Researcher: The surface this minibinder covers is an exposed strand edge and the neighbouring helices and loops of a recombinase family protein from Eubacteriales, possibly a single domain.

The target sequence: MSKKKQKVVCYMRVATREQLNDREQELRQFAKKHDYEITDFVIEQRSGLAAYSETLNGLLQNQSVRNILMPNISGLSRNISVLQGILRTAEKNNKNIISTDGSCESYPIY

The starting binder: SIIFMIYDKELKEALKKLIKEFGDRVIVHEYDNGAVKVEPKNGNEDAADRFIDLLFEKIEELEQQ

Predicted complex (target, then binder):
């Protein structure tokens, strides 16, 4: 019986085609290493909301999305309160945020 | 699939122009939440790739303002 892969939605904030290609390669390598199945790459352009992301908040509210894979947590916001808010929202909505650099898993929420 | 979240008004205008220019070579799916997916039509993978390049050219232009 084949093992069922965990599905992940990838999230990235990029402003250039080169950034897209680099982040996509990074995320695909990580997913392959951890036997994840990528369902979608969700791309938010860099000119979007610096302190607030409607895109990411939408993923955190989407009942069809369990796992969100991203390159790193530091790219989400320079504001620690905003980062903590994102992580608390994910926990509250039973979402698993995974980063390729491990920062999401080790970030103290409390 | 690759989903672009487009909220910027000028970027939406650029998207409309690109859709018209690429007409029958690219399939563009637009959703109410701002999500956009771009697919080649009839195997026109070069056209879809060019469409995305032009979209990013506009994104880069807006980032420099």
């Amino acid at each position: 019986m084949s093992k069922k892969k965990q599905k992940v939605v990838c999230y990235m904030r990029v402003a250039t085609r080169e950034q897209l290609n680099d982040r996509e390669q990074e995320l695909r390598q990580f997913a392959k290493k951890h036997d994840y199945e990528i369902t979608d790459f969700v791309i938010e352009q860099r000119s979007g909301l610096a302190a607030y992301s409607e895109t990411l908040n939408g993923l955190l509210q989407n009942q069809s999305v369990r796992n969100i894979l991203m390159p790193n947590i530091s790219g989400l916001s320079r504001n620690i309160s905003v980062l903590q808010g994102i992580l608390r929202t994910a926990e509250k909505n039973n979402k698993n945020i995974i980063s390729t650099d491990g920062s999401c898993e080790s970030y103290p929420i409390y | 699939s690759i989903i672009f979240m487009i909220y910027d008004k000028e970027l939406k205008e650029a998207l409309k122009k690109l859709i018209k220019e690429f007409g029958d070579r690219v399939i563009v799916h637009e959703y109410d939440n701002g999500a956009v997916k771009v697919e080649p039509k009839n195997g026109n993978e070069d056209a879809a790739d060019r469409f995305i390049d032009l979209l990013f050219e506009k994104i880069e232009e807006l980032e420099q303002q």

How do they meet?

Modeller: The binder's first strand pairs with the target's backbone from T39 to I43. Its second helix lies across target residues V14 to L20, with binder D49 and D53 forming salt bridges to R17. All structures and outcomes here are predictions from computer-built interfaces, not measurements. Each trial is compared with the template, the best design so far.

Researcher: What does Y7K do, in the binder's loop?

Modeller: It is predicted to destabilize the complex. Tyrosine hydrogen-bonds to target T55, whereas lysine forms a salt bridge with E54. Binder E63 also loses its hydrogen bond to the target's S47 backbone. An exposed charge pair may not repay those losses.

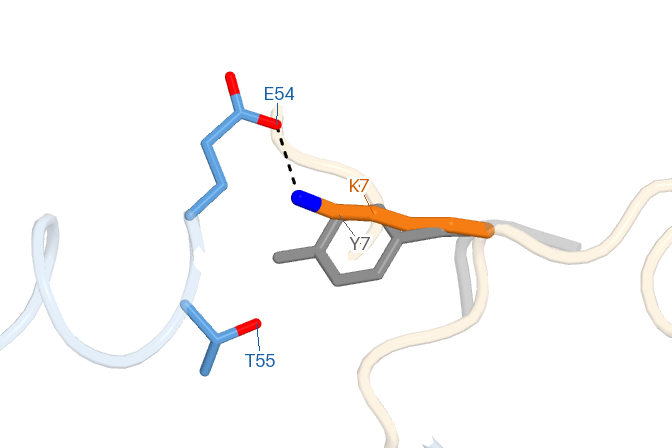
Y7K beside target E54 and T55, with the old side chain gray, the new one orange and target residues blue. Throughout, dashed lines are the polar contacts of just the one model drawn; the description keeps to bonds found in a majority of the models.

Researcher: And I2Y+I52Q?

Modeller: The pair is predicted to destabilize the complex greatly, leaving no reliable binding arrangement. In the template, strand residue I2 rests against target F41 and I43, and helix residue I52 against R17. Added bulk at the first site or polarity at the second could be responsible.

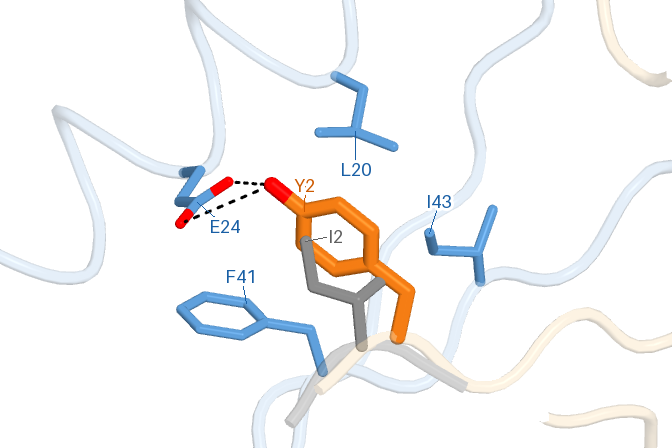
I2Y with target L20, E24, F41 and I43.

Researcher: What about I2M+Y7K+F56M?

Modeller: This is predicted to stabilize the complex and becomes the template. M2 keeps target F41 and I43 and also reaches L20 and E24, as suits a long, flexible, nonpolar side chain. On the helix, M56 retains T16, R17 and L20 but gives up V14 and A15. K7 only grazes T55, and binder E63 gains a hydrogen bond to Q45. Since Y7K alone is unfavorable, the methionines are plausible contributors, though neither is tested separately.

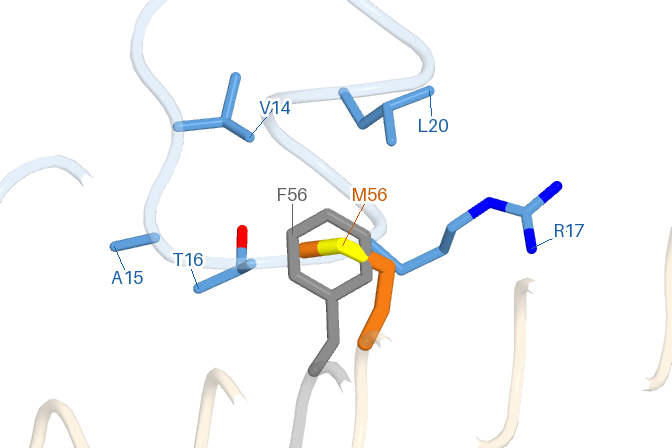
F56M with target V14, A15, T16, R17 and L20.

Researcher: How does I3T+A14V+E60R fare?

Modeller: A large destabilization is predicted, and the binder's placement becomes uncertain. In the template, I3 touches target D40 and pairs its backbone with F41 and I43, E60 lies against T16, and the binder's A14 makes no lasting contact. Threonine reduces nonpolar surface and arginine reverses a charge, but their effects cannot be separated.

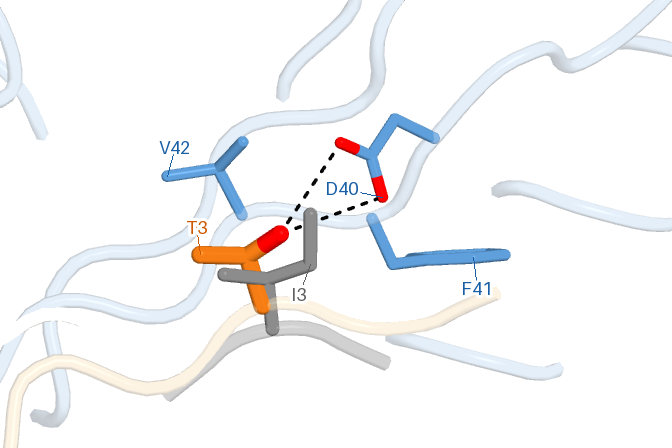
I3T with target D40, F41 and V42.

Researcher: What happens with L11M+K37E?

Modeller: The complex is predicted to be much less stable, with no dependable docking. L11, in the binder's first helix, only brushes target Q45, and K37, in its third strand, only brushes D40. Glutamate might repel D40, but such marginal contacts explain little.

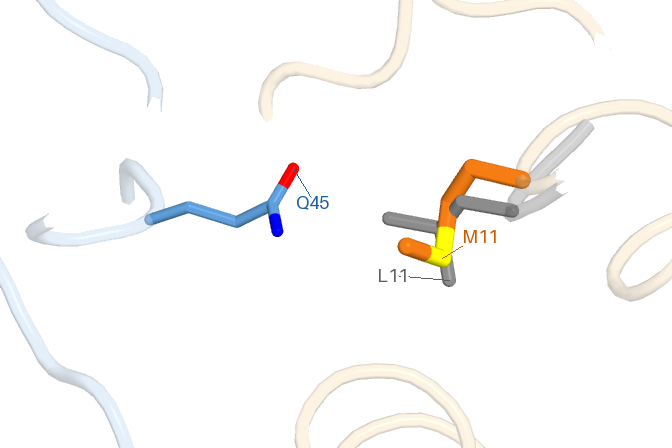
L11M overlaid on the template's pose, near target Q45.

Researcher: And K9P, in the first helix?

Modeller: Predicted stability is essentially unchanged, so the template stays. Neither residue holds a steady target contact, although binder M56 now touches V14. Proline may be tolerated because this position is near the start of the helix.

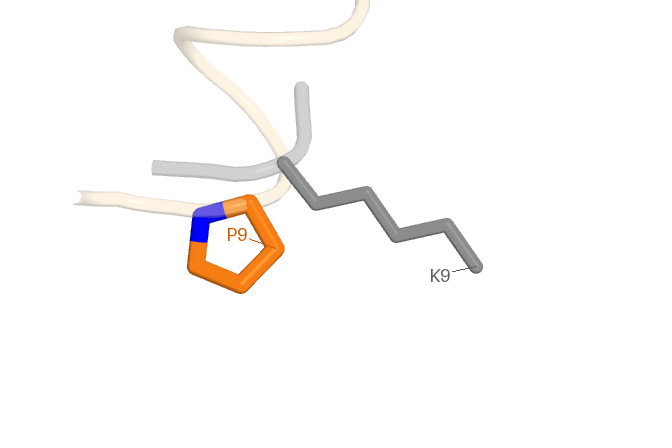
K9P, with no target residue close enough to draw.

Researcher: What comes of L11G+D49M+E60R?

Modeller: These are predicted to destabilize the complex severely, and no convincing arrangement emerges. Methionine cannot replace D49's salt bridge to target R17. Arginine puts positive charge where E60 meets T16, near R17, while glycine at 11, by Q45, could loosen the binder's helix. Any of them might contribute.

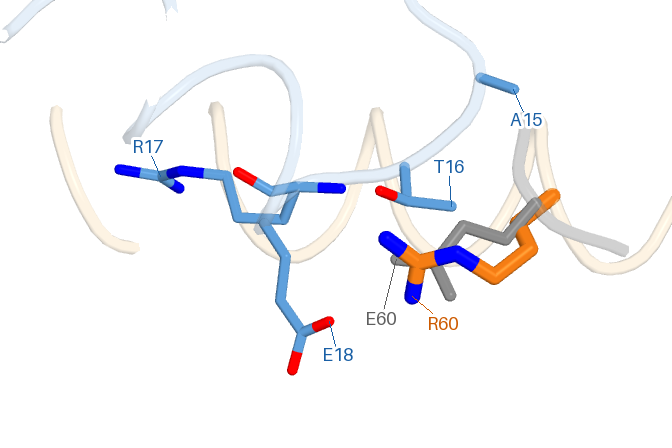
E60R overlaid on the template's pose, with target A15, T16, R17 and E18.

Researcher: Back on the first strand, S1K+F4G?

Modeller: The prediction is a sharply destabilized complex, without a trustworthy pose. Template S1 bonds through its backbone to target F41, and F4 nestles against L20 and I43. Glycine removes that nonpolar cover and tends to weaken strands, a plausible cause, though lysine may share the blame.

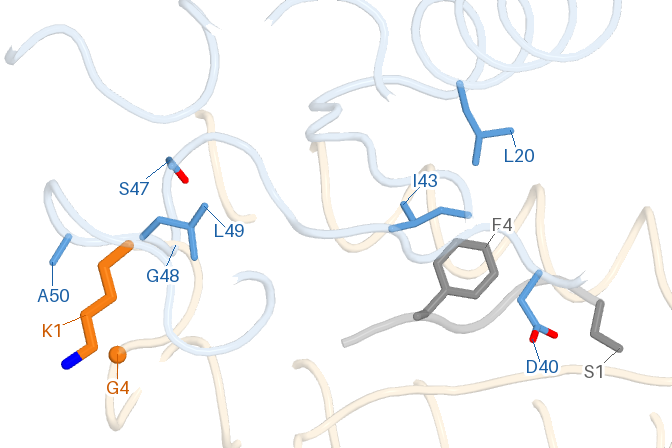
S1K+F4G overlaid on the template's pose, with target residues including L20, D40 and I43.

Researcher: What does E63R do alone?

Modeller: It is predicted to destabilize the complex heavily, leaving the binding mode unresolved. Near the second helix's end, E63 touches target A15 and hydrogen-bonds to Q45 and S47. A longer, positive side chain probably fits poorly here, beside target R46.

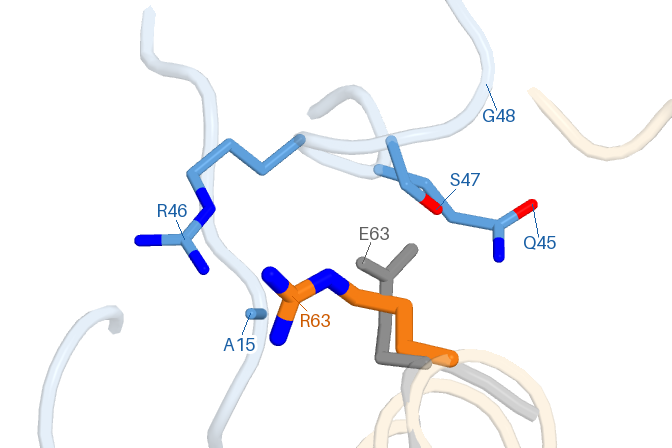
E63R overlaid on the template's pose, with target A15 and Q45 to G48.

Researcher: And I59F+E63D?

Modeller: Together they are predicted to stabilize the complex, and both enter the template. Helix residue I59 touches only target Q45, whereas phenylalanine spans A15, E44 and Q45. D63 keeps A15 but loses the hydrogen bonds to Q45 and S47. Elsewhere, binder S1 and E60 gain backbone bonds to T39 and A15 respectively, and M5 gains contact with V42. The ring may seat the helix better, but its share is not isolated.

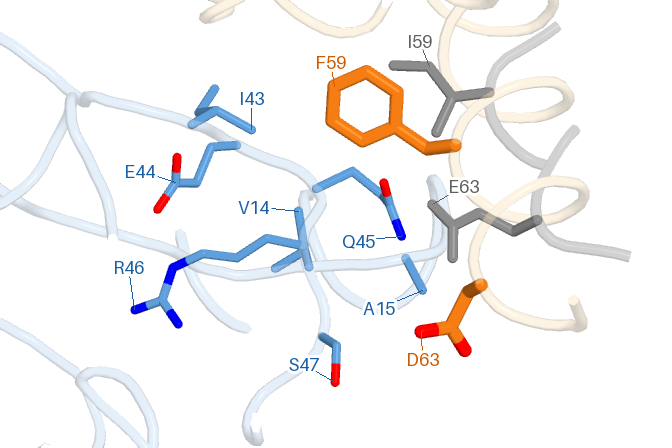
I59F+E63D with target V14, A15 and I43 to S47.

Researcher: What about I52T+F59I+D63E?

Modeller: Strong destabilization is predicted, with no settled placement. F59, against target A15, E44 and Q45, and D63, against A15, revert to residues that dock in the previous template. That casts suspicion on I52T, whose smaller, polar side chain may cover the nonpolar stem of R17 poorly.

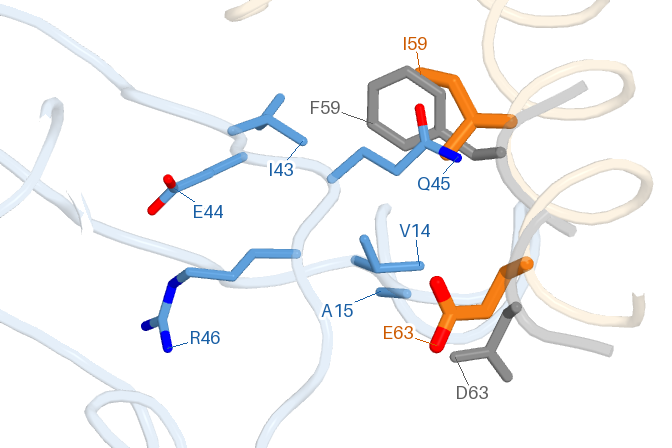
F59I+D63E with target V14, A15 and I43 to R46.

Researcher: How does I3L compare?

Modeller: It is predicted to stabilize the complex and is carried forward. Leucine keeps the contact with target D40 and the backbone pairing with F41 and I43, while binder M5 gains side-chain contact with I43. Different branching may let the strand settle more snugly, though position 3's own contacts do not explain the gain.

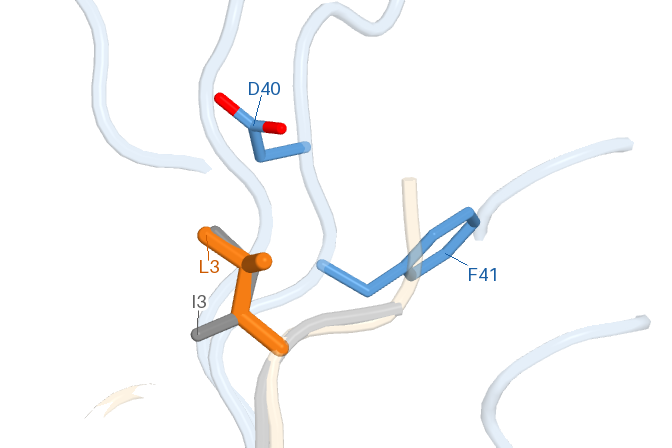
I3L with target D40 and F41.

Researcher: Further along that strand, M5L?

Modeller: This mutation is predicted to destabilize the complex markedly, and the pose becomes unreliable. M5 lies among target V42, I43, E44 and T55, with its backbone bonded to I43. Leucine is also nonpolar but shorter and branched, so reach and shape seem to matter.

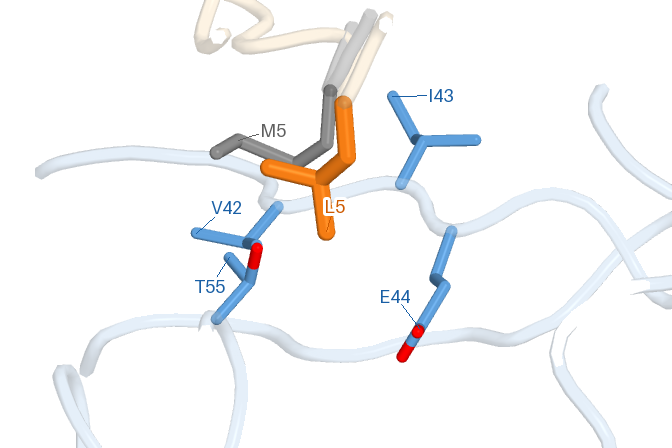
M5L with target V42, I43, E44 and T55.

Researcher: What of M56L+D63N?

Modeller: The predicted complex is far less stable. L56 keeps target R17 and L20 but loses T16, and binder M5 loses side-chain contact with I43. N63 still touches A15 but lacks the negative charge. Poorer fit or the missing charge could each matter.

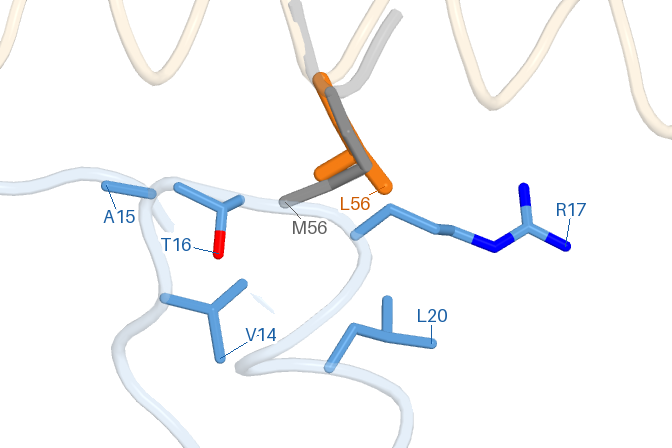
M56L with target V14, A15, T16, R17 and L20.

Researcher: And E60W?

Modeller: It is predicted to leave stability about the same, and the template keeps glutamate. Tryptophan preserves the backbone bond to target A15 and the contact with T16, suggesting that neither negative charge nor small size is essential here.

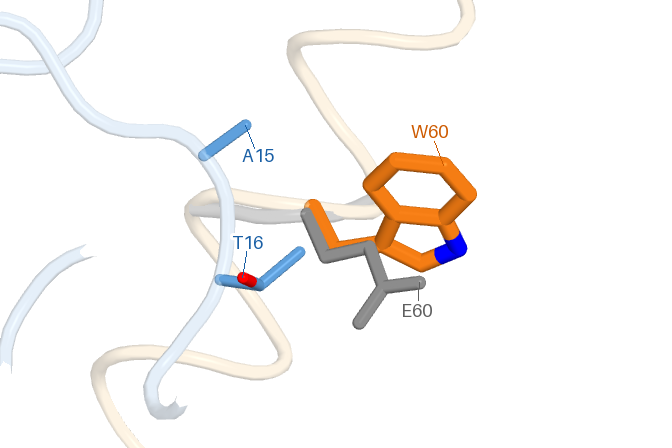
E60W with target A15 and T16.

Researcher: What does S1Y+M5H do?

Modeller: It is predicted to destabilize the complex substantially, with no credible docking. Template S1 pairs with the backbone of target T39 and F41. Histidine puts a rigid, polar ring where M5 meets V42, I43, E44 and T55. That fits the sensitivity seen with M5L, although tyrosine's effect is unknown.

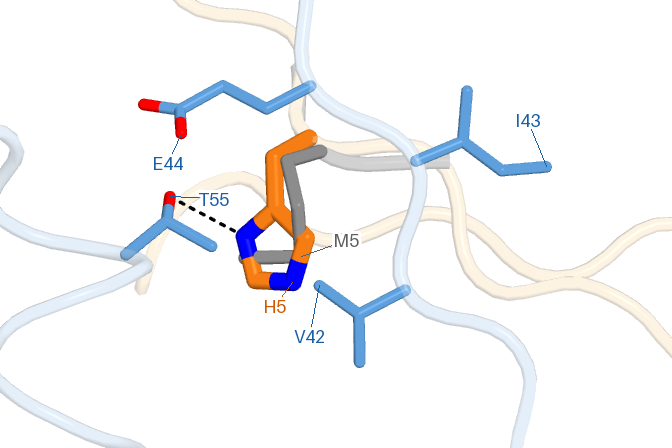
M5H with target V42, I43, E44 and T55.

Researcher: Which design comes out best overall?

Modeller: The one carrying I2M+I3L+Y7K+F56M+I59F+E63D. It is predicted to form a much more stable complex than the starting binder, with a confidently modelled interface in which K7 bridges to target E54.

Its sequence: SMLFMIKDKELKEALKKLIKEFGDRVIVHEYDNGAVKVEPKNGNEDAADRFIDLLMEKFEELDQQ

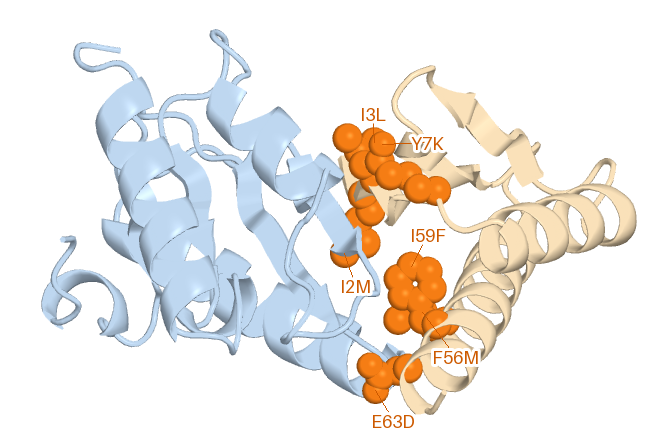
The whole final complex, target pale blue and binder pale orange, with side chains that differ from the start as orange spheres.

Researcher: So what does this target want from a binder?

Modeller: The predictions favor a strand paired with target T39 to I43 and carrying nonpolar side chains: methionine at 2 and phenylalanine at 4 toward L20 and I43, leucine at 3, and methionine at 5 toward V42 and T55. On the helix, they favor acidic 49 and 53 and nonpolar 52 around target R17, methionine at 56 by T16 and L20, and phenylalanine at 59 with aspartate at 63 by A15. Binder position 9 tolerates proline, and 60 tolerates tryptophan.

The clearest things to avoid are leucine at 5 and arginine at 63, and Y7K alone is also unfavorable. Polar replacements at 3, 5 or 52, glycine at 4, loss of D49 and arginine at 60 are suspect too, but that evidence comes only from combined mutations.